Client: My target is an extradiol ring-cleavage dioxygenase LigAB LigA subunit domain-containing protein from a Hyphomicrobiales bacterium.

Target sequence: MSAYQINKLCHRVYHDIPFREAVKADPANAVKDWPLTDEQRKALLEGDVKRLYEWGTHPFLLAHFTRWGLFGLTPALYAERIKDAKDPVV

Starting nanobody: QVQLVESGGGLVQAGGSLRLSCVVSGSVSNVFARGWYRQAPGKQRELVAAILEIGPTFYVDSVKGRFTISKDNAKKTVYLQMNSLKPEDTADYFCNLELYGDPDGDVWGQGTQVTVSS

Predicted starting complex, target first:
């Protein structure tokens, strides 16, 4: 499964303040029109950073969700969920 | 009020090592990440290495195994140890702080030049 669209979304979160605020306010609505699979959309909305990382999401961009508290993530929750994540196969 | 000052750049032969330092002056309390970025002439600035305040480190693939980011909170300093340097590592190197909460909370240094000769 390609993480290409998830990485594009992470990049936009990093660079686009209006989009980042939309994700804060209503995460389901903010991501509904992105070209994601149902499995990918569910993982984002649940803050399932382990699965997102294992699919190939860039880990530094992914960690930025905790910078702004997106998808229910805090630094502690991120650290707990990512600790057993396996590096993705290239 | 918060300032970053890089040092440790210079001219080095391929295969050599340099240690970059970035000293943080002023008060900062809500750090998310500390990072090193680089920019070669005519290229976009790229992440080289980052360390989250909570511990995890990140590296761009081209430097993995050769570069190590670390921090010393007592000295308010972040380091980049660069080993096995290659001519393609030649760039201006910038340190950066990212802060929690504020979308405009990034702090950048002025940069230090690294030149790797073959």
């Amino acid at each position: 499964m390609s993480a290409y669209q998830i990485n594009k979304l992470c990049h936009r979160v990093y660079h686009d303040i209006p989009f980042r605020e939309a994700v804060k306010a209503d995460p389901a609505n903010a991501v509904k029109d992105w070209p994601l699979t149902d499995e990918q959309r569910k993982a984002l909305l649940e803050g399932d950073v382990k699965r997102l990382y294992e699919w190939g999401t860039h880990p530094f961009l992914l960690a930025h969700f905790t910078r702004w508290g997106l998808f229910g993530l805090t630094p502690a929750l991120y650290a707990e969920r990512i600790k057993d994540a396996k590096d993705p196969v290239v | 009020q918060v300032q970053l000052v890089e040092s440790g750049g210079g001219l080095v032969q391929a295969g050599g090592s340099l240690r970059l330092s970035c000293v943080v002056s002023g008060s900062v309390s809500n750090v998310f990440a500390r990072g090193w970025y680089r920019q070669a002439p005519g290229k976009q600035r790229e992440l080289v290495a980052a360390i989250l305040e909570i511990g995890p480190t990140f590296y761009v693939d081209s430097v993995k195994g050769r570069f190590t980011i670390s921090k010393d909170n007592a000295k308010k300093t972040v380091y980049l140890q660069m080993n096995s340097l290659k001519p393609e590592d030649t760039a201006d190197y910038f340190c950066n702080l990212e802060l929690y909460g504020d979308p405009d909370g990034d702090v950048w240094g002025q940069g230090t030049q690294v030149t790797v000769s073959s």

How does the nanobody sit?

Consultant: It lies against a helical surface. Numbered sequentially along each chain, its Phe32 in CDR1 rests on the target's Ala63, His64 and Arg67. Framework Leu47 and CDR2's Ala50, Leu52 and Phe58 gather around the target's Phe60, while Ile54 meets the target's Pro75 and Tyr78. From CDR3, Glu98 and Asp106 form salt bridges with the target's Arg67.

All structures and outcomes here are computed predictions, not experimental measurements. We compare each candidate with the template, the best design so far.

Client: What does Val31→Ile do in the binder's CDR1?

Consultant: It ties with the template in silico. Neither side chain keeps steady contact with the target, so the extra carbon probably has nothing to engage.

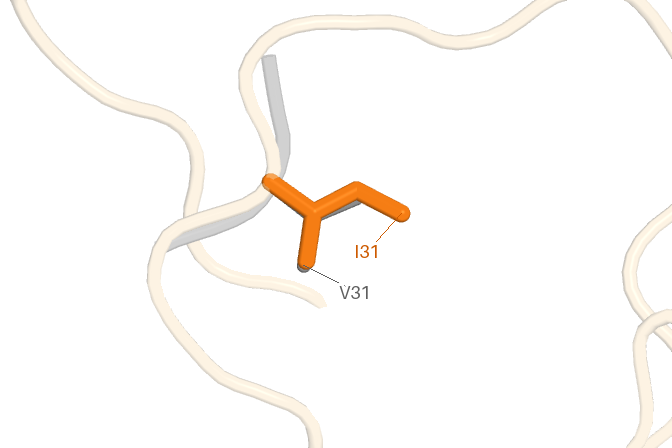
Val31→Ile, with the old side chain gray and the new one orange; target residues, blue in these close-ups, are too distant to appear. Only one of the repeated predictions is pictured each time, with dashes for its possible hydrogen bonds; some don't hold up in repeat predictions, and the text doesn't count them.

Client: And Asp106→Asn in CDR3?

Consultant: The predicted result is about the same. A salt bridge to the target's Arg67 becomes a hydrogen bond, suggesting that a neutral polar partner suffices here.

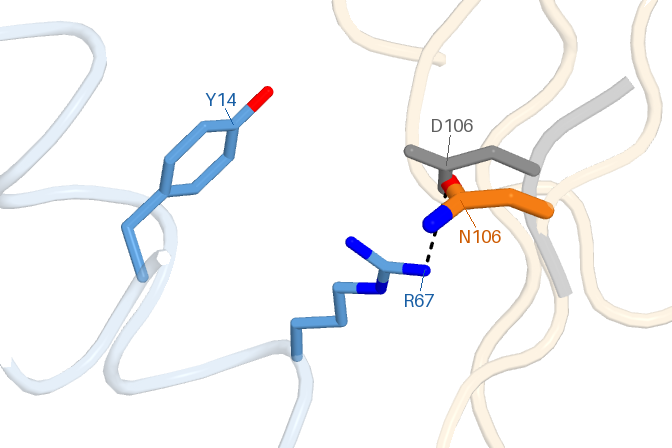
Asp106→Asn with the target's Tyr14 and Arg67.

Client: What about Asp102→Tyr in the same loop?

Consultant: This candidate also draws level in silico. Aspartate only grazes the target's Arg67 and Trp68, and the larger ring does no more.

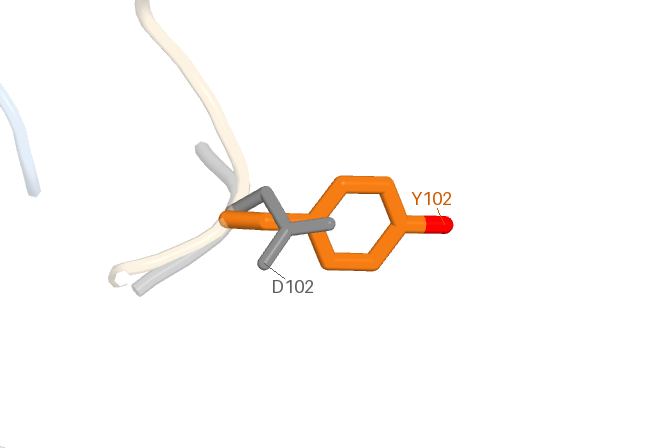
Asp102→Tyr, with no target residue near enough to draw.

Client: Next door, Gly101→Asp?

Consultant: There is no appreciable predicted change. Glycine brushes the target's Arg67 and Trp68, and aspartate brushes only Arg67. An acid near an arginine does not guarantee a salt bridge.

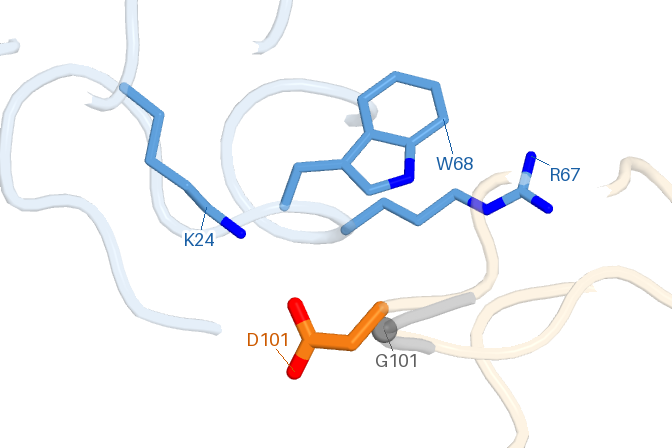
Gly101→Asp with the target's Lys24, Arg67 and Trp68.

Client: How does Leu52→Lys fare in CDR2?

Consultant: It underperforms in silico. Leucine lies against the target's Phe60 and Ala63, whereas lysine hardly reaches Ala63. The binder's Ala33 picks up Phe60, but a charged side chain seems poorly suited to this nonpolar patch.

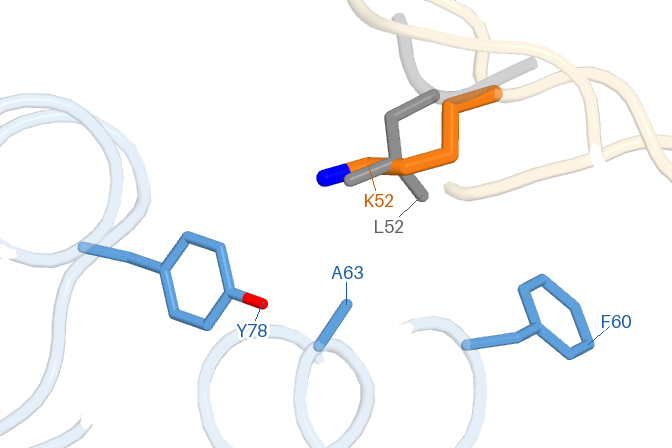
Leu52→Lys with the target's Phe60, Ala63 and Tyr78.

Client: And Ile54→Val, further along CDR2?

Consultant: That outperforms the template in silico and takes its place. Valine keeps isoleucine's contacts with the target's Pro75 and Tyr78, and the binder's Phe58 now meets the target's His58. The shorter side chain may let the loop settle more comfortably.

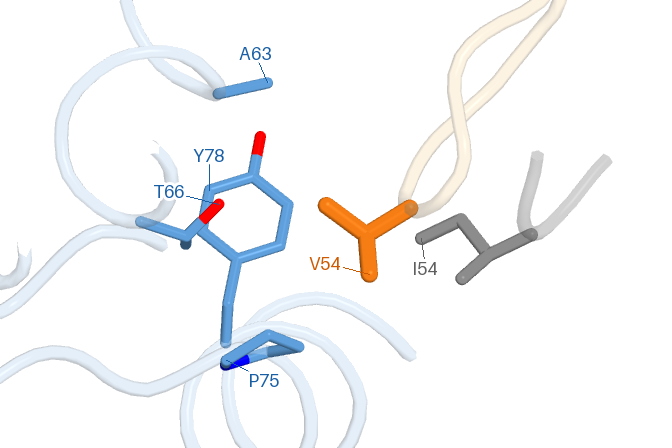
Ile54→Val with the target's Ala63, Thr66, Pro75 and Tyr78, the old binder overlaid on the new pose.

Client: What happens with Phe32→Leu in CDR1?

Consultant: The candidate underperforms badly in silico. Phenylalanine spans the target's Ala63, His64 and Arg67, but with leucine the binder has no reliable placement. A broad, flat ring may supply something that hydrophobicity alone cannot.

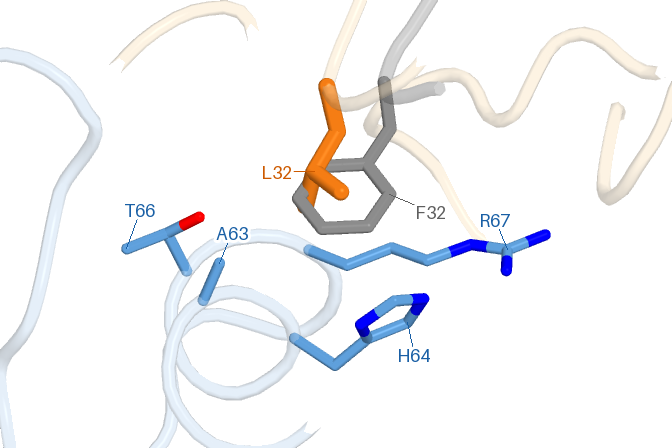
Phe32→Leu with the target's Ala63, His64, Thr66 and Arg67.

Client: How about Gly55→Leu in CDR2?

Consultant: It matches the template in silico. Glycine skims the target's Tyr78, while leucine settles against Pro59, Ala63 and Tyr78. The contacts do not explain why this added packing brings no gain.

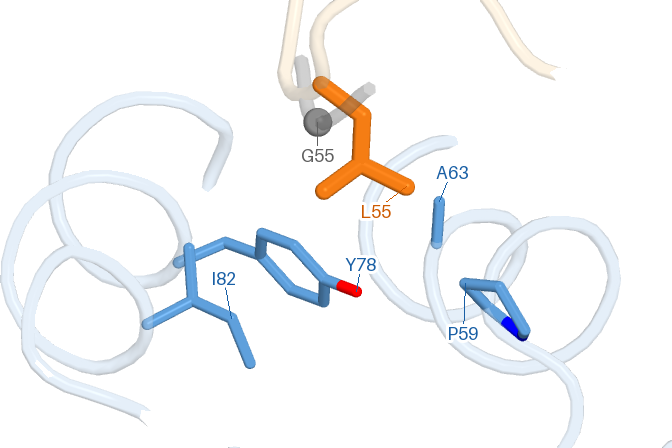
Gly55→Leu with the target's Pro59, Ala63, Tyr78 and Ile82.

Client: And Leu99→Lys in CDR3?

Consultant: The prediction hardly moves. Both residues hydrogen-bond to the target's Arg67 through the backbone, which probably explains the tolerance. Elsewhere, contact with the target's Tyr78 passes from the binder's Val54 to Leu52 and Pro56.

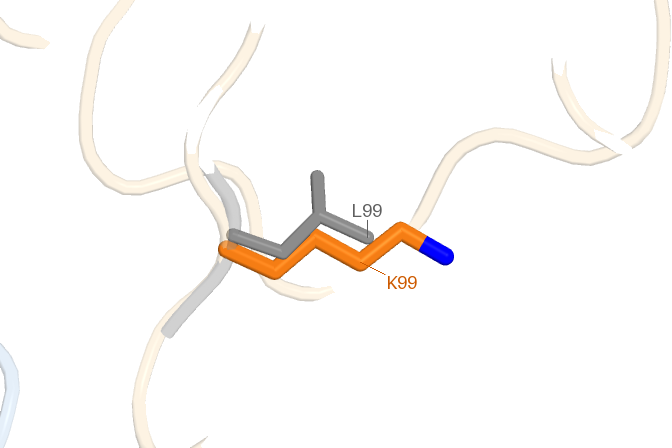
Leu99→Lys, with no target residue within drawing distance.

Client: What does Tyr100→Asp do in that loop?

Consultant: In silico, it holds even. Tyrosine covers the target's Thr66, Arg67 and Pro75, while aspartate only grazes Arg67. New contacts may compensate, including a hydrogen bond from the binder's Glu98 to the target's Tyr14.

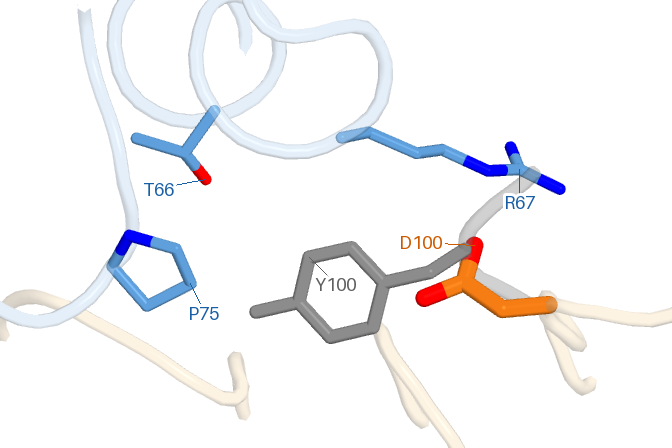
Tyr100→Asp with the target's Thr66, Arg67 and Pro75.

Client: And Ala50→Pro in CDR2?

Consultant: This replacement underperforms in silico. Both residues touch the target's Phe60, and the binder's Pro56 even gains the target's Ile82, so the contacts leave the decline unexplained. Proline is rigid and lacks a backbone amide hydrogen, which might disturb the binder's local structure.

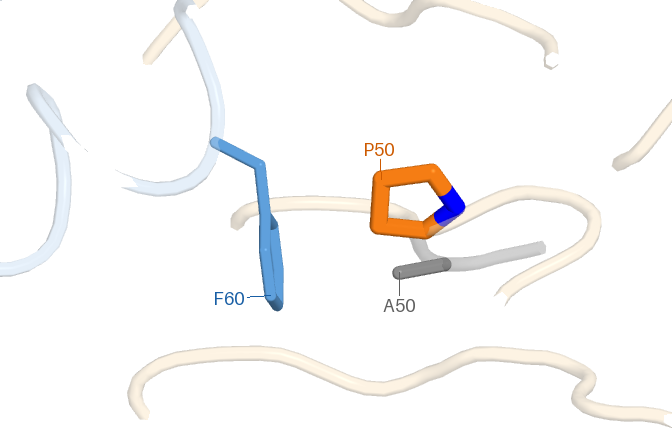
Ala50→Pro with the target's Phe60.

Client: What about Tyr100→Ser?

Consultant: Serine comes out on a par in silico. It gives up tyrosine's contacts with the target's Thr66 and Pro75 and scarcely meets Arg67, while nearby loops shift their contacts. As with aspartate, the ring appears dispensable.

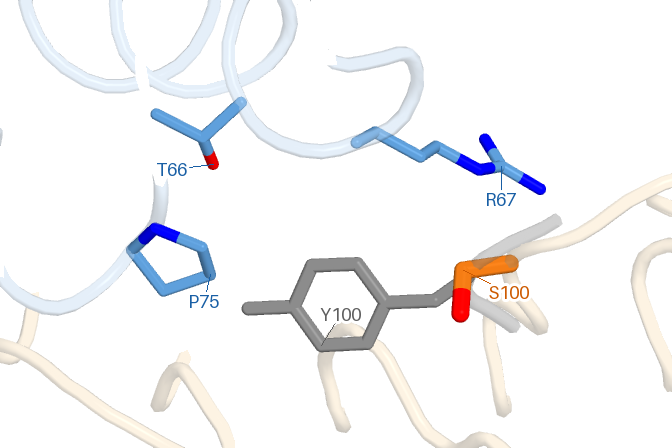
Tyr100→Ser with the target's Thr66, Arg67 and Pro75.

Client: How does Phe32→Thr fare?

Consultant: It underperforms by a wide margin in silico. No dependable arrangement of the complex emerges. Small, polar threonine presumably cannot cover the target's Ala63, His64 and Arg67 as the ring does.

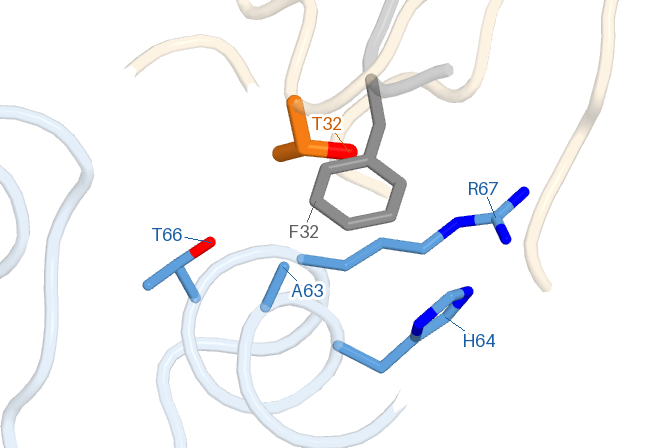
Phe32→Thr with the target's Ala63, His64, Thr66 and Arg67.

Client: And Phe32→Glu?

Consultant: Glutamate, too, underperforms severely in silico, leaving the binder's position uncertain. An acid could in principle pair with the target's Arg67, but that prospect seems no substitute for the ring's packing.

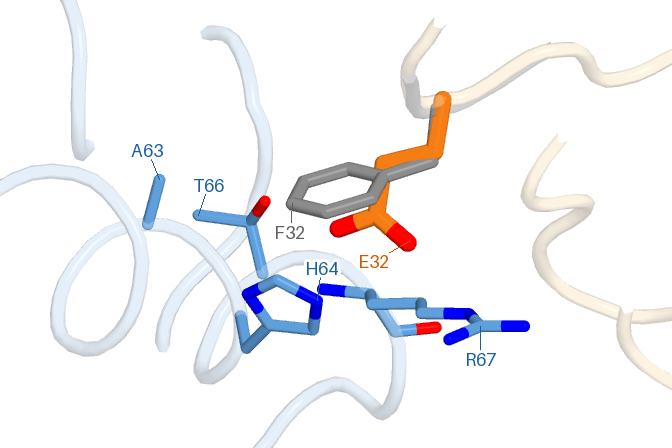
Phe32→Glu overlaid on the earlier design's pose, with the target's Ala63, His64, Thr66 and Arg67.

Client: What does Tyr100→Leu give?

Consultant: It outperforms in silico and becomes the template, retaining Val54. Leucine keeps contact with the target's Arg67 but lets go of Thr66 and Pro75, and the binder's Gly101 gains a backbone-to-backbone hydrogen bond with Arg67. CDR2 shifts as well: Leu52 leaves the target's Phe60, and it and Pro56 take over Tyr78 from Val54.

Since aspartate and serine only tie, removing the ring seems insufficient. A medium-sized hydrophobic group may fit the arginine's carbon chain while letting the backbone approach.

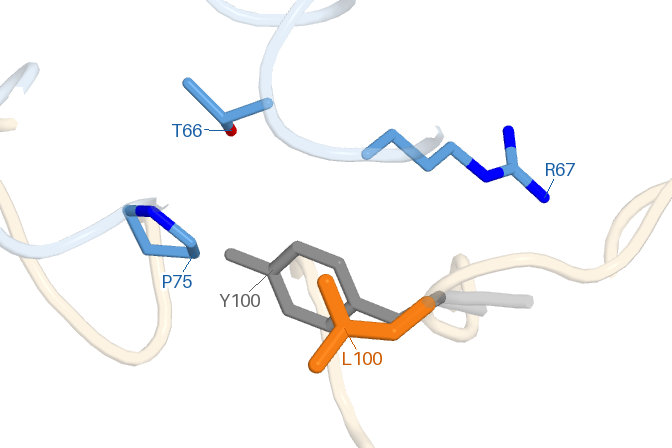
Tyr100→Leu with the target's Thr66, Arg67 and Pro75.

Client: And Glu98→Asp in CDR3?

Consultant: In silico it underperforms drastically. Glutamate hydrogen-bonds to the target's His64 and both lies along Arg67 and forms a salt bridge with it. With aspartate, no trustworthy pose is found. The charge is unchanged but the side chain is one carbon shorter, so reach probably matters.

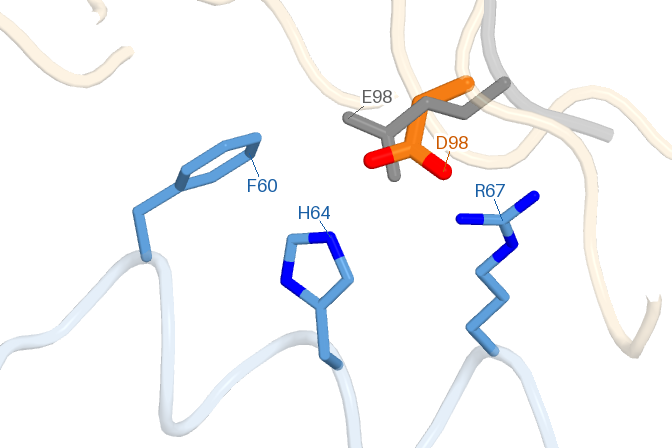
Glu98→Asp overlaid on the earlier design's pose, with the target's Phe60, His64 and Arg67.

Client: How about Pro56→Val in CDR2?

Consultant: This candidate outperforms in silico, so Val56 joins Val54 and Leu100 in the template. Proline touches the target's Tyr78, whereas valine meets Ala79. A less constrained backbone may help the branched side chain find that small nonpolar neighbor.

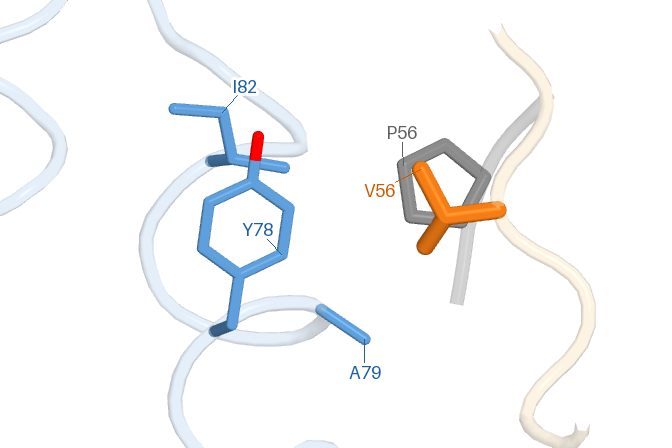
Pro56→Val with the target's Tyr78, Ala79 and Ile82.

Client: What does Phe32→Leu do on this template?

Consultant: Once more, it underperforms heavily in silico, although this time there is a pose to inspect. Leucine keeps the target's His64 and Arg67 but loses Ala63 and Pro75, which phenylalanine now also reaches. The binder's Glu98 stops packing against Arg67, hinting that the ring supports neighboring contacts. New CDR2 contacts with the target's Ala63 and Ala79 do not make up the loss.

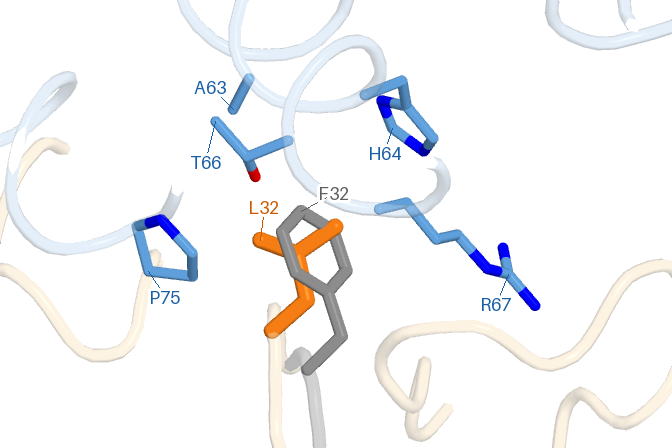
Phe32→Leu with the target's Ala63, His64, Thr66, Arg67 and Pro75.

Client: Which design is best overall?

Consultant: The one carrying Ile54→Val/Pro56→Val/Tyr100→Leu. It far outperforms the starting design in silico, with a confidently predicted interface.

Its sequence: QVQLVESGGGLVQAGGSLRLSCVVSGSVSNVFARGWYRQAPGKQRELVAAILEVGVTFYVDSVKGRFTISKDNAKKTVYLQMNSLKPEDTADYFCNLELLGDPDGDVWGQGTQVTVSS

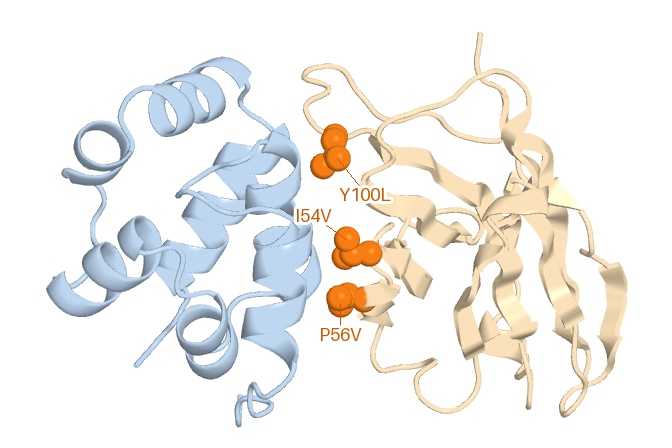
The whole final complex, target pale blue and binder pale orange, with side chains that differ from the start as orange spheres.

Client: So what does this target want from a binder?

Consultant: The predictions favor a binder built around the target's His64 and Arg67, with phenylalanine at binder position 32 to cover them and glutamate at 98 to reach both. CDR3 adds backbone hydrogen bonds from 99 and 101 to Arg67, and from 102 to the target's Trp68. Leucine is preferred at 100, while aspartate or asparagine serves at 106.

Alongside, they favor nonpolar packing: the binder's Leu47, Ala50 and Phe58 on the target's Phe60, Leu52 on Tyr78, and compact valines at 54 and 56 on Pro75 and Ala79. The replacements tried at binder positions 31, 55, 99, 101 and 102 make little difference. The predictions argue against lysine at 52 and proline at 50, and most strongly against shortening Glu98 or trading the Phe32 ring for leucine, threonine or glutamate.